Researcher: The target is a Vibrio protein of the antibiotic biosynthesis monooxygenase family, and the binder is a nanobody.

Target sequence: MFIAIYEFEVKAGRVEVFRHAWFEVTKYLHQYAGSLGSRLHDTQQPEVLLAYAQWPDEESWCTPKEIEDPNYHYYWRVMKDCLVASRTLHKLTTNTDYLQQQPFEN

Starting nanobody: QVQLQESGGGLVQAGGSLRLSCAASGSIDILDDMGWYRQAPGKQREFVAISAFPTIGYAGSVKGRFTISRDNAKNTVYLQMNSLEPEDTAVYYCNVDKDSEDYWGQGTQVTVSA

Where is the site?

Modeller: It spans helices, strands and loops, mixing aromatic target residues such as Tyr6, Trp61 and Trp76 with charged ones such as Arg77 and Lys80. All three of the nanobody's CDR loops reach it. Numbering is sequential along each chain, with no antibody scheme. Every structure and outcome here is computed, and none has been checked by experiment.

Researcher: Taking the starting nanobody as the reference, what does p.Asp29Tyr do in CDR1?

Modeller: Predicted affinity decreases sharply. Asp29 lies against target Arg87 and Thr88, hydrogen bonding to the latter's backbone and side chain. A bulky ring may not fit that arrangement, but the mutant cannot be placed reliably, so its contacts are unknown.

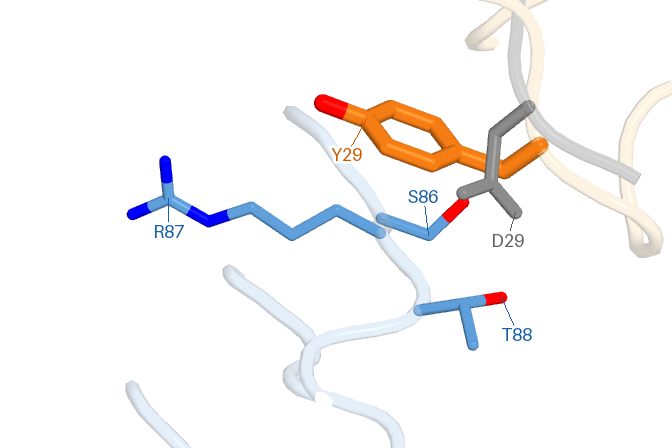
The p.Asp29Tyr mutation, with the old side chain gray, the new one orange, and target Ser86, Arg87 and Thr88 blue. These views use one predicted model apiece and draw its polar contacts as dashes; only those that persist from model to model count as bonds in the text.

Researcher: What about p.Pro54Gly in CDR2?

Modeller: It outperforms by a wide margin in silico and becomes the reference. Proline touches target Leu29 and Trp55 and shares a backbone hydrogen bond with Lys65. Glycine bonds to target Ile67 instead, while binder Thr55 takes up the Lys65 bond and binder Phe53 gains contacts with target Trp55 and Tyr72. Glycine's flexibility probably lets the loop settle better, despite a lost framework salt bridge to target Glu66.

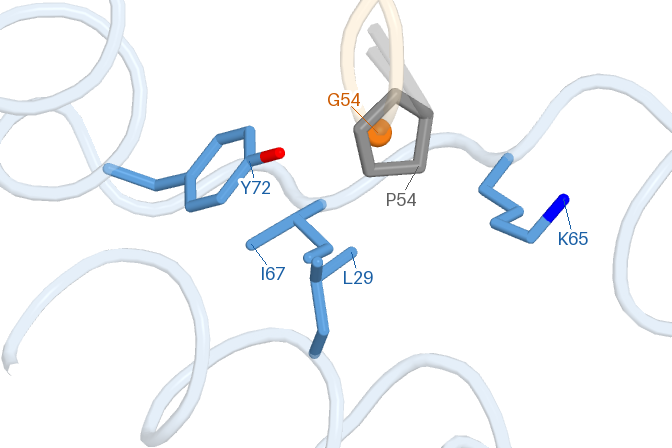
The p.Pro54Gly mutation near target Leu29, Lys65, Ile67 and Tyr72, with the old binder laid onto the new pose.

Researcher: And next door, p.Phe53Tyr?

Modeller: Predicted affinity is about the same, so the reference stays. Both rings sit among target Leu29, Trp55 and Trp76. The hydroxyl adds a hydrogen bond to the backbone of target Trp61, while binder Thr55 loses one to target Ile67, perhaps cancelling the gain.

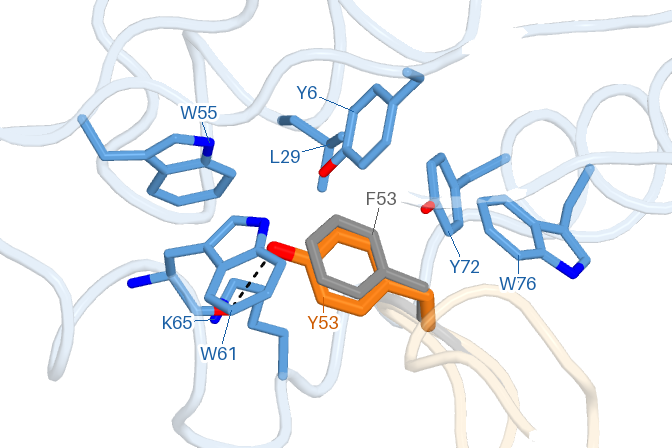
The p.Phe53Tyr mutation among target Leu29, Trp55, Trp61 and Trp76.

Researcher: How does p.Asp29Thr fare?

Modeller: This mutant is expected to be a much weaker binder. Threonine still touches target Arg87 but loses both hydrogen bonds to Thr88, suggesting that its short hydroxyl cannot replace the carboxylate in this reference.

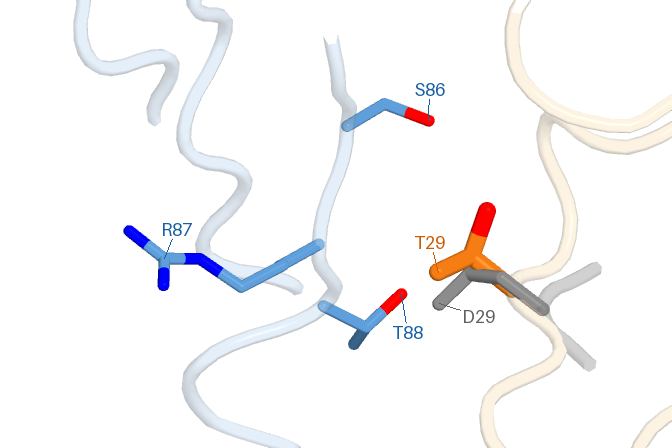
The p.Asp29Thr mutation beside target Ser86, Arg87 and Thr88.

Researcher: What happens with p.Thr55Ile in CDR2?

Modeller: Predicted affinity increases, and this is the new reference. The backbone bond to target Lys65 survives and the side-chain bond to Ile67 goes, while packing extends from target Tyr72 to His73 and Trp76. A larger nonpolar side chain seems to suit this aromatic helix face.

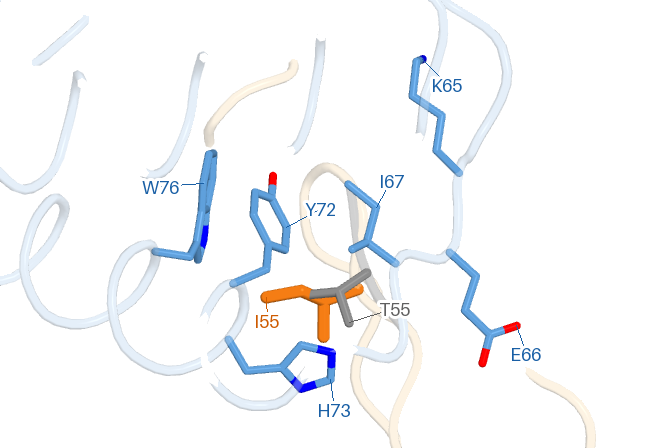
The p.Thr55Ile mutation with target Lys65, Ile67, Tyr72, His73 and Trp76.

Researcher: And p.Ile30Met in CDR1?

Modeller: It underperforms in silico. Both residues rest against target Trp61 and Cys62, so the contacts do not explain the drop. Ile30 stays.

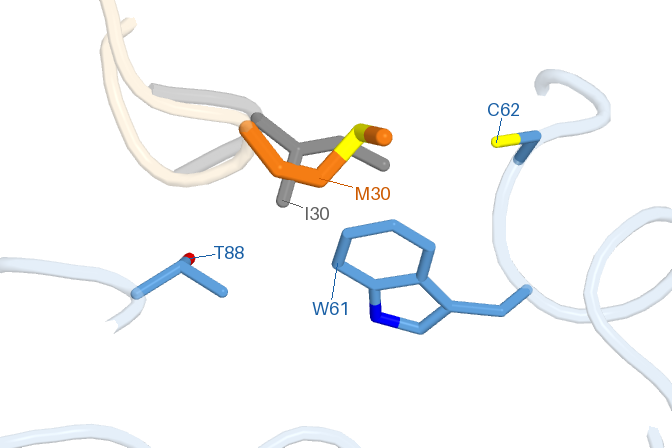
The p.Ile30Met mutation beside target Trp61, Cys62 and Thr88.

Researcher: What does p.Asp29Arg do?

Modeller: By the model, it is far less likely to bind. No dependable arrangement emerges to compare with aspartate's bonds to target Thr88. A long, positive side chain beside target Arg87 could bring both crowding and repulsion.

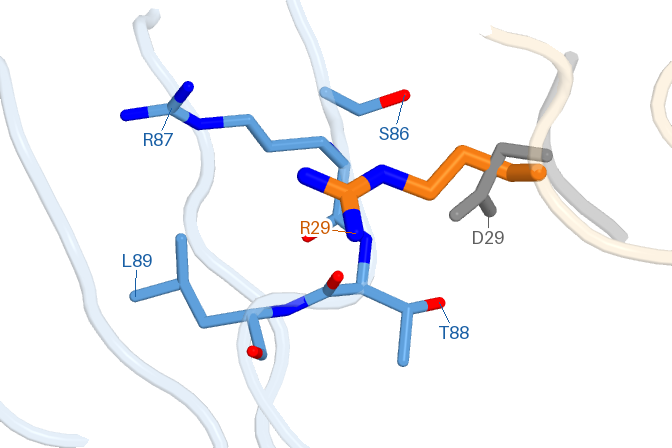
The p.Asp29Arg mutant laid onto the earlier design's pose, near target Ser86, Arg87, Thr88 and Leu89.

Researcher: How about p.Gly54Val?

Modeller: It performs about equally in silico, and glycine stays. Valine moves the backbone bond from target Ile67 to Lys65 and touches Cys62 and Thr63, while binder Leu31 loses contact with target Phe8 and Trp76. The earlier gain may therefore owe more to removing proline than to glycine itself.

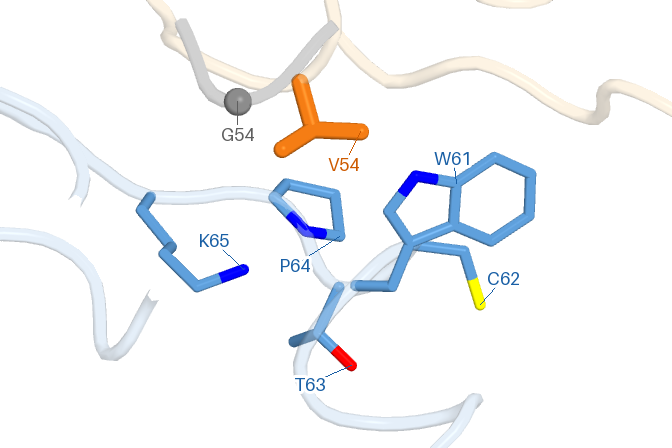
The p.Gly54Val mutation near target Cys62, Thr63 and Lys65, with the old binder laid onto the new pose.

Researcher: What comes of p.Asp29Thr + p.Leu31Phe + p.Phe53Tyr?

Modeller: Predicted affinity is higher, and all three enter the reference. In CDR1, Phe31 keeps leucine's contacts with target Tyr6, Phe8, Trp76 and Lys80 and adds Trp22, Met79 and Ser86. Tyr53 bonds to the backbone of target Trp61, while Thr29 gives up the bonds to target Thr88. Fuller aromatic packing may offset that loss, which accompanies a large drop when p.Asp29Thr comes alone, but no single mutation can take the credit.

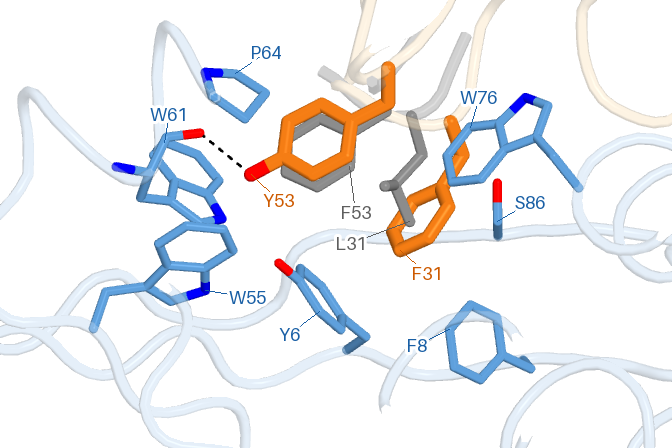
The p.Phe53Tyr and p.Leu31Phe mutations among target Tyr6, Phe8, Trp55, Trp61 and Trp76.

Researcher: And p.Tyr53Phe + p.Ile56Ala + p.Asp97Glu?

Modeller: That combination is expected to be a weaker binder. Phe53 lacks the hydrogen bond to target Trp61, and Ala56 only grazes target Glu66, which isoleucine leans on. In CDR3, Glu97 shifts a salt bridge from target Arg77 to Lys80, and binder Asp99 loses its bonds to target Ser86. Any of these could contribute.

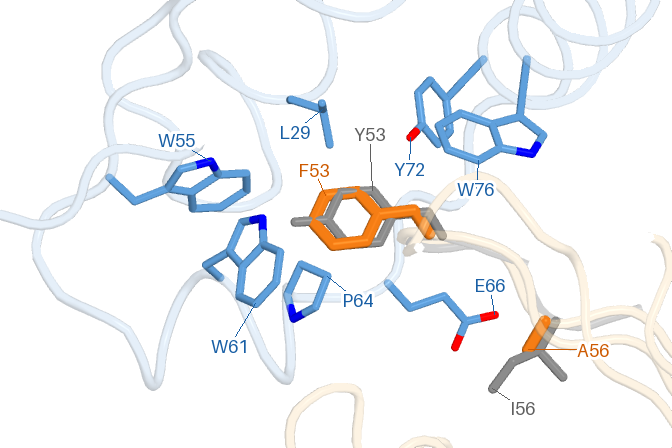
The p.Tyr53Phe and p.Ile56Ala mutations with target Trp55, Trp61, Pro64 and Glu66.

Researcher: What about p.Phe31Met + p.Asp33Thr + p.Ala52Tyr?

Modeller: It underperforms heavily in silico, with no trustworthy placement. In the reference, all three positions contact target Trp76, and Asp33 also pairs with target Arg77. Losing a ring and a charge while enlarging alanine may disrupt that cluster, though the effects cannot be separated.

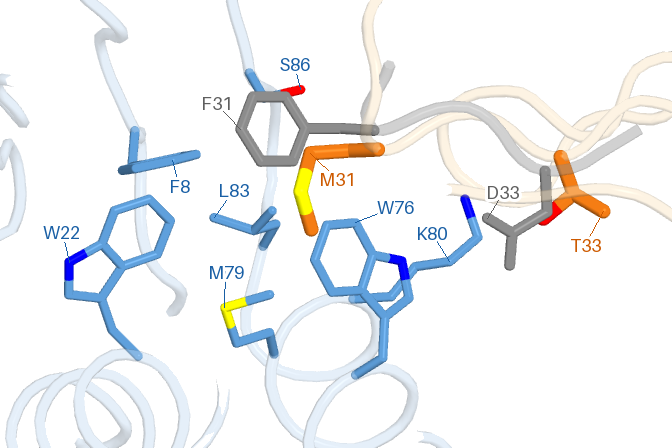
The p.Phe31Met and p.Asp33Thr mutations near target Phe8, Trp22, Trp76, Met79 and Lys80.

Researcher: How does p.Phe31Tyr + p.Tyr53Ile + p.Ser100Thr compare?

Modeller: Predicted affinity is much lower. Tyr31 loses contact with target Trp22 and Ser86, and Ile53 no longer reaches target Trp55 or Trp61. In CDR3, Thr100 drops serine's hydrogen bonds to target Lys11, Lys80 and Leu83. With every loop affected, the blame may be shared.

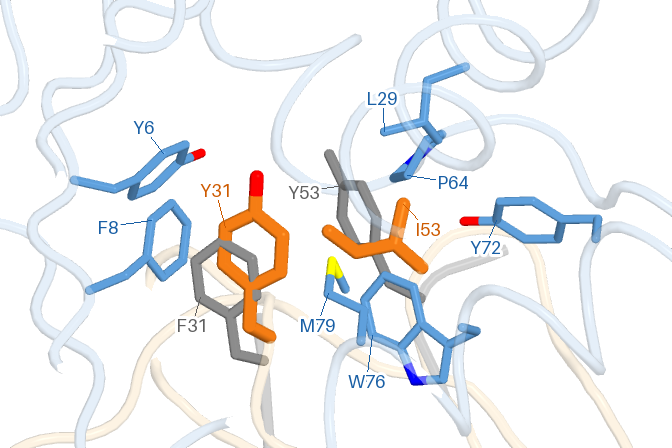
The p.Phe31Tyr and p.Tyr53Ile mutations among target Tyr6, Phe8, Leu29, Pro64 and Trp76.

Researcher: And p.Thr29Asp + p.Tyr53Phe + p.Gly54Val?

Modeller: The model makes this mutant much less likely to bind. Asp29 regains its bonds to target Thr88, but position 53 loses those to target Trp61 and Tyr72, and Val54 switches its backbone bond from target Ile67 to Lys65. The single swaps at 53 and 54 are roughly neutral in earlier references, so their effects appear to depend on the surrounding sequence.

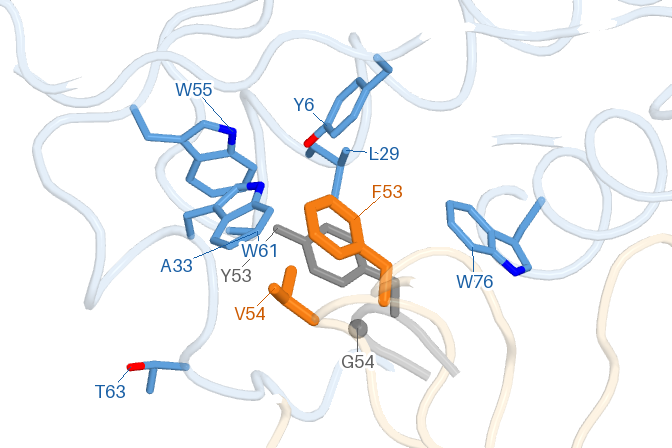
The p.Tyr53Phe and p.Gly54Val mutations near target Leu29, Trp55, Trp61, Thr63 and Trp76.

Researcher: What does p.Asp33Gln do in CDR1?

Modeller: Predicted affinity decreases. Aspartate hydrogen bonds to target Trp76, forms a salt bridge with Arg77 and touches Lys80, whereas neutral glutamine merely brushes the last two. CDR3 also loses bonds to target Ser86 and Lys11. This basic patch probably prefers a negative charge.

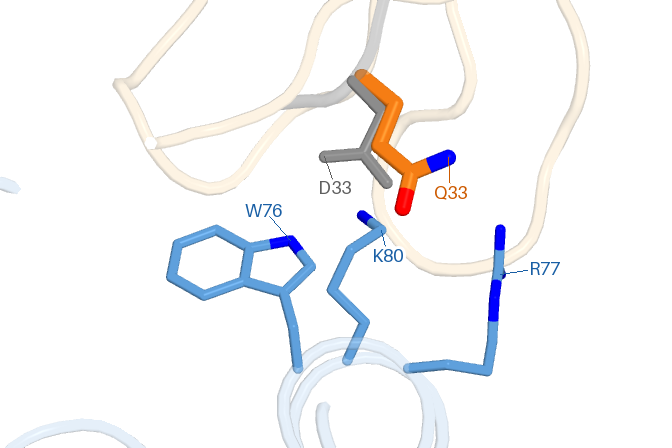
The p.Asp33Gln mutation facing target Trp76, Arg77 and Lys80.

Researcher: How about p.Ile55Phe?

Modeller: Predicted affinity is essentially unchanged, so isoleucine stays. The ring meets the same target Tyr72, His73 and Trp76, while binder Ala52 loses its contact with that tryptophan. Either hydrophobic side chain seems adequate.

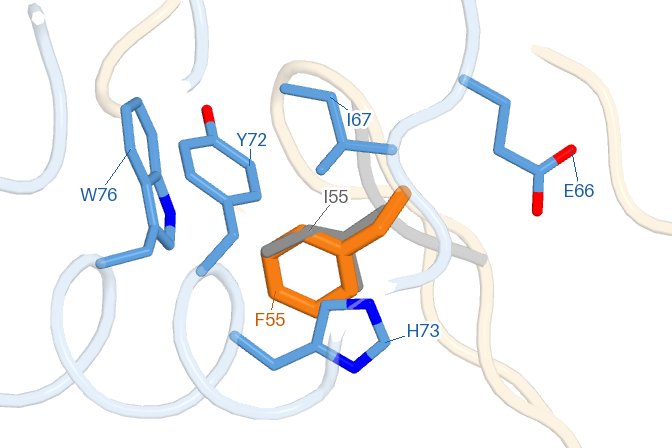
The p.Ile55Phe mutation against target Tyr72, His73 and Trp76.

Researcher: And p.Asp99Ile in CDR3?

Modeller: A weaker binder is expected. Isoleucine widens the packing from target Val84 and Ala85 to Leu83 and Ser86, but cannot make aspartate's hydrogen bonds to the backbone and side chain of Ser86. Along this strand, polar bonds apparently matter more than extra nonpolar contact.

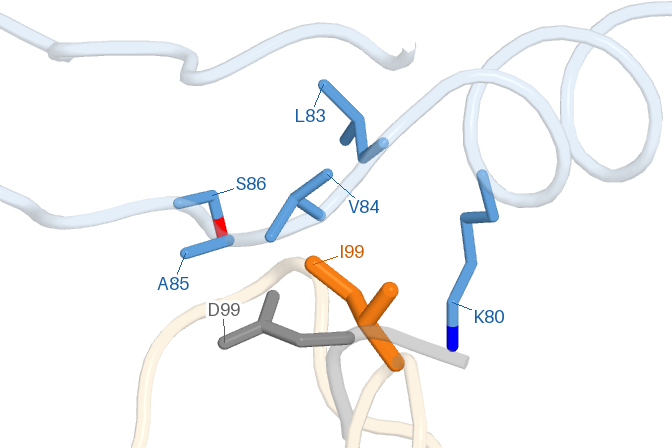
The p.Asp99Ile mutation alongside target Leu83, Val84, Ala85 and Ser86.

Researcher: What happens with p.Asp32Tyr + p.Ile50Tyr + p.Tyr53Asp?

Modeller: Predicted affinity decreases steeply, and the complex is too uncertain to read. In the reference, binder Asp32 hardly reaches target Lys80 and binder Ile50 has no consistent partner, whereas Tyr53 is extensively engaged. That makes position 53 a suspect, though this mutant cannot isolate it.

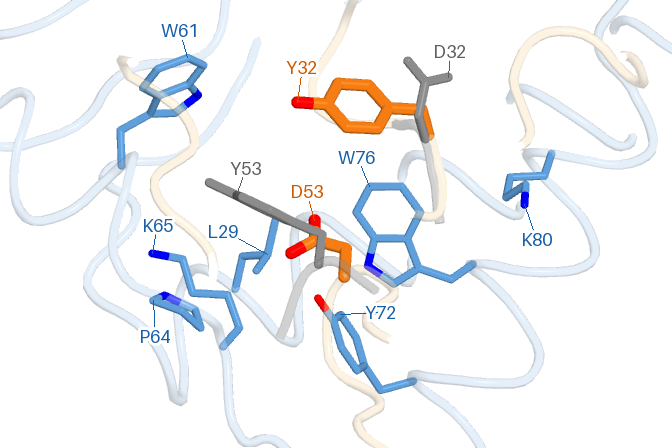
The p.Tyr53Asp and p.Asp32Tyr mutations near target Leu29, Trp61, Trp76 and Lys80.

Researcher: And p.Tyr53Asp alone?

Modeller: It also underperforms greatly in silico, again without a reliable placement, so this mutation suffices for a large loss. Tyrosine nestles among target Leu29, Trp55, Trp61, Pro64 and Trp76. Aspartate would presumably leave a gap and put a charge in nonpolar surroundings.

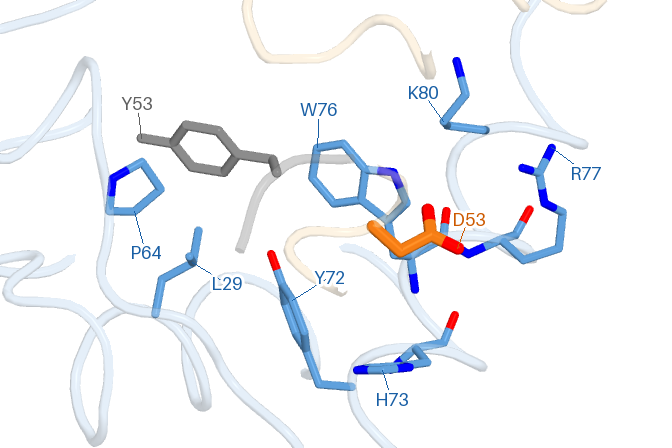
The p.Tyr53Asp mutant laid onto the earlier design's pose, near target Leu29, Pro64, Tyr72 and Trp76.

Researcher: What does p.Ser100Trp do?

Modeller: Predicted affinity is lower. Tryptophan keeps the hydrogen bond to the backbone of target Lys80 and touches Asp81, but loses serine's bonds to target Lys11 and Leu83. Binder Asp99 also lets go of target Val84 and Ser86, suggesting that the bulk displaces the loop.

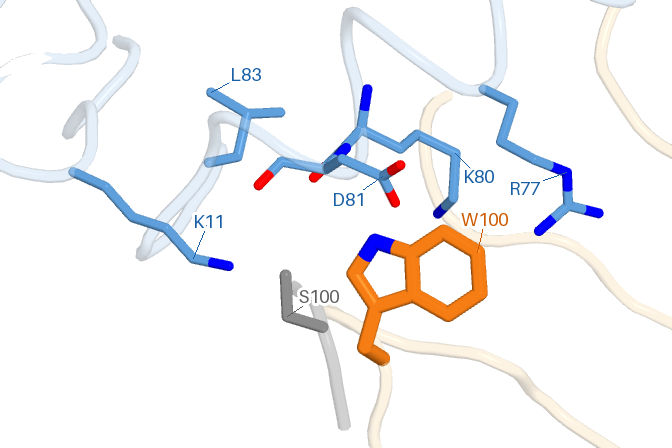
The p.Ser100Trp mutation with target Lys11, Lys80, Asp81 and Leu83.

Researcher: Which design is best overall?

Modeller: The one carrying p.Asp29Thr + p.Leu31Phe + p.Phe53Tyr + p.Pro54Gly + p.Thr55Ile. Its predicted affinity is far higher than the starting nanobody's, and its interface is modelled with confidence.

Final sequence: QVQLQESGGGLVQAGGSLRLSCAASGSITIFDDMGWYRQAPGKQREFVAISAYGIIGYAGSVKGRFTISRDNAKNTVYLQMNSLEPEDTAVYYCNVDKDSEDYWGQGTQVTVSA

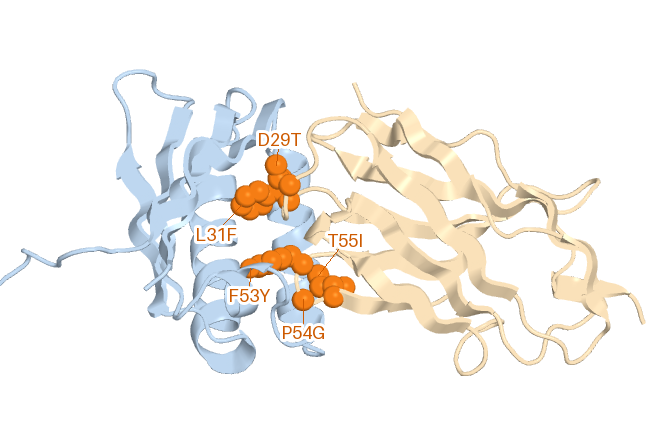
The whole final complex, with the target pale blue, the binder pale orange, and side chains that differ from the start as orange spheres.

Researcher: What does this target want from a binder?

Modeller: The predictions favor a hydrophobic centre bordered by short polar side chains. Binder Phe31 sits among target Tyr6, Phe8, Trp22 and Met79, though its support comes only in combination with Thr29 and Tyr53. In CDR2, they favor an aromatic ring at 53 against target Trp55 and Trp61, glycine over proline at 54, and isoleucine or phenylalanine at 55 against target Tyr72, His73 and Trp76. Isoleucine is preferred to methionine at binder position 30.

Around that centre, they favor binder Asp33 facing target Arg77, where binder Asp97 also pairs, and binder Asp99 and Ser100 hydrogen bonding to the target backbone at Lys80, Leu83 and Ser86. They argue against aspartate at 53, glutamine at 33, and trading CDR3's hydrogen bonds for hydrophobic bulk. Binder position 29 needs care: each lone replacement of aspartate tried sharply lowers predicted affinity, yet threonine belongs to the best combination, so a mutation is best judged alongside the others it accompanies.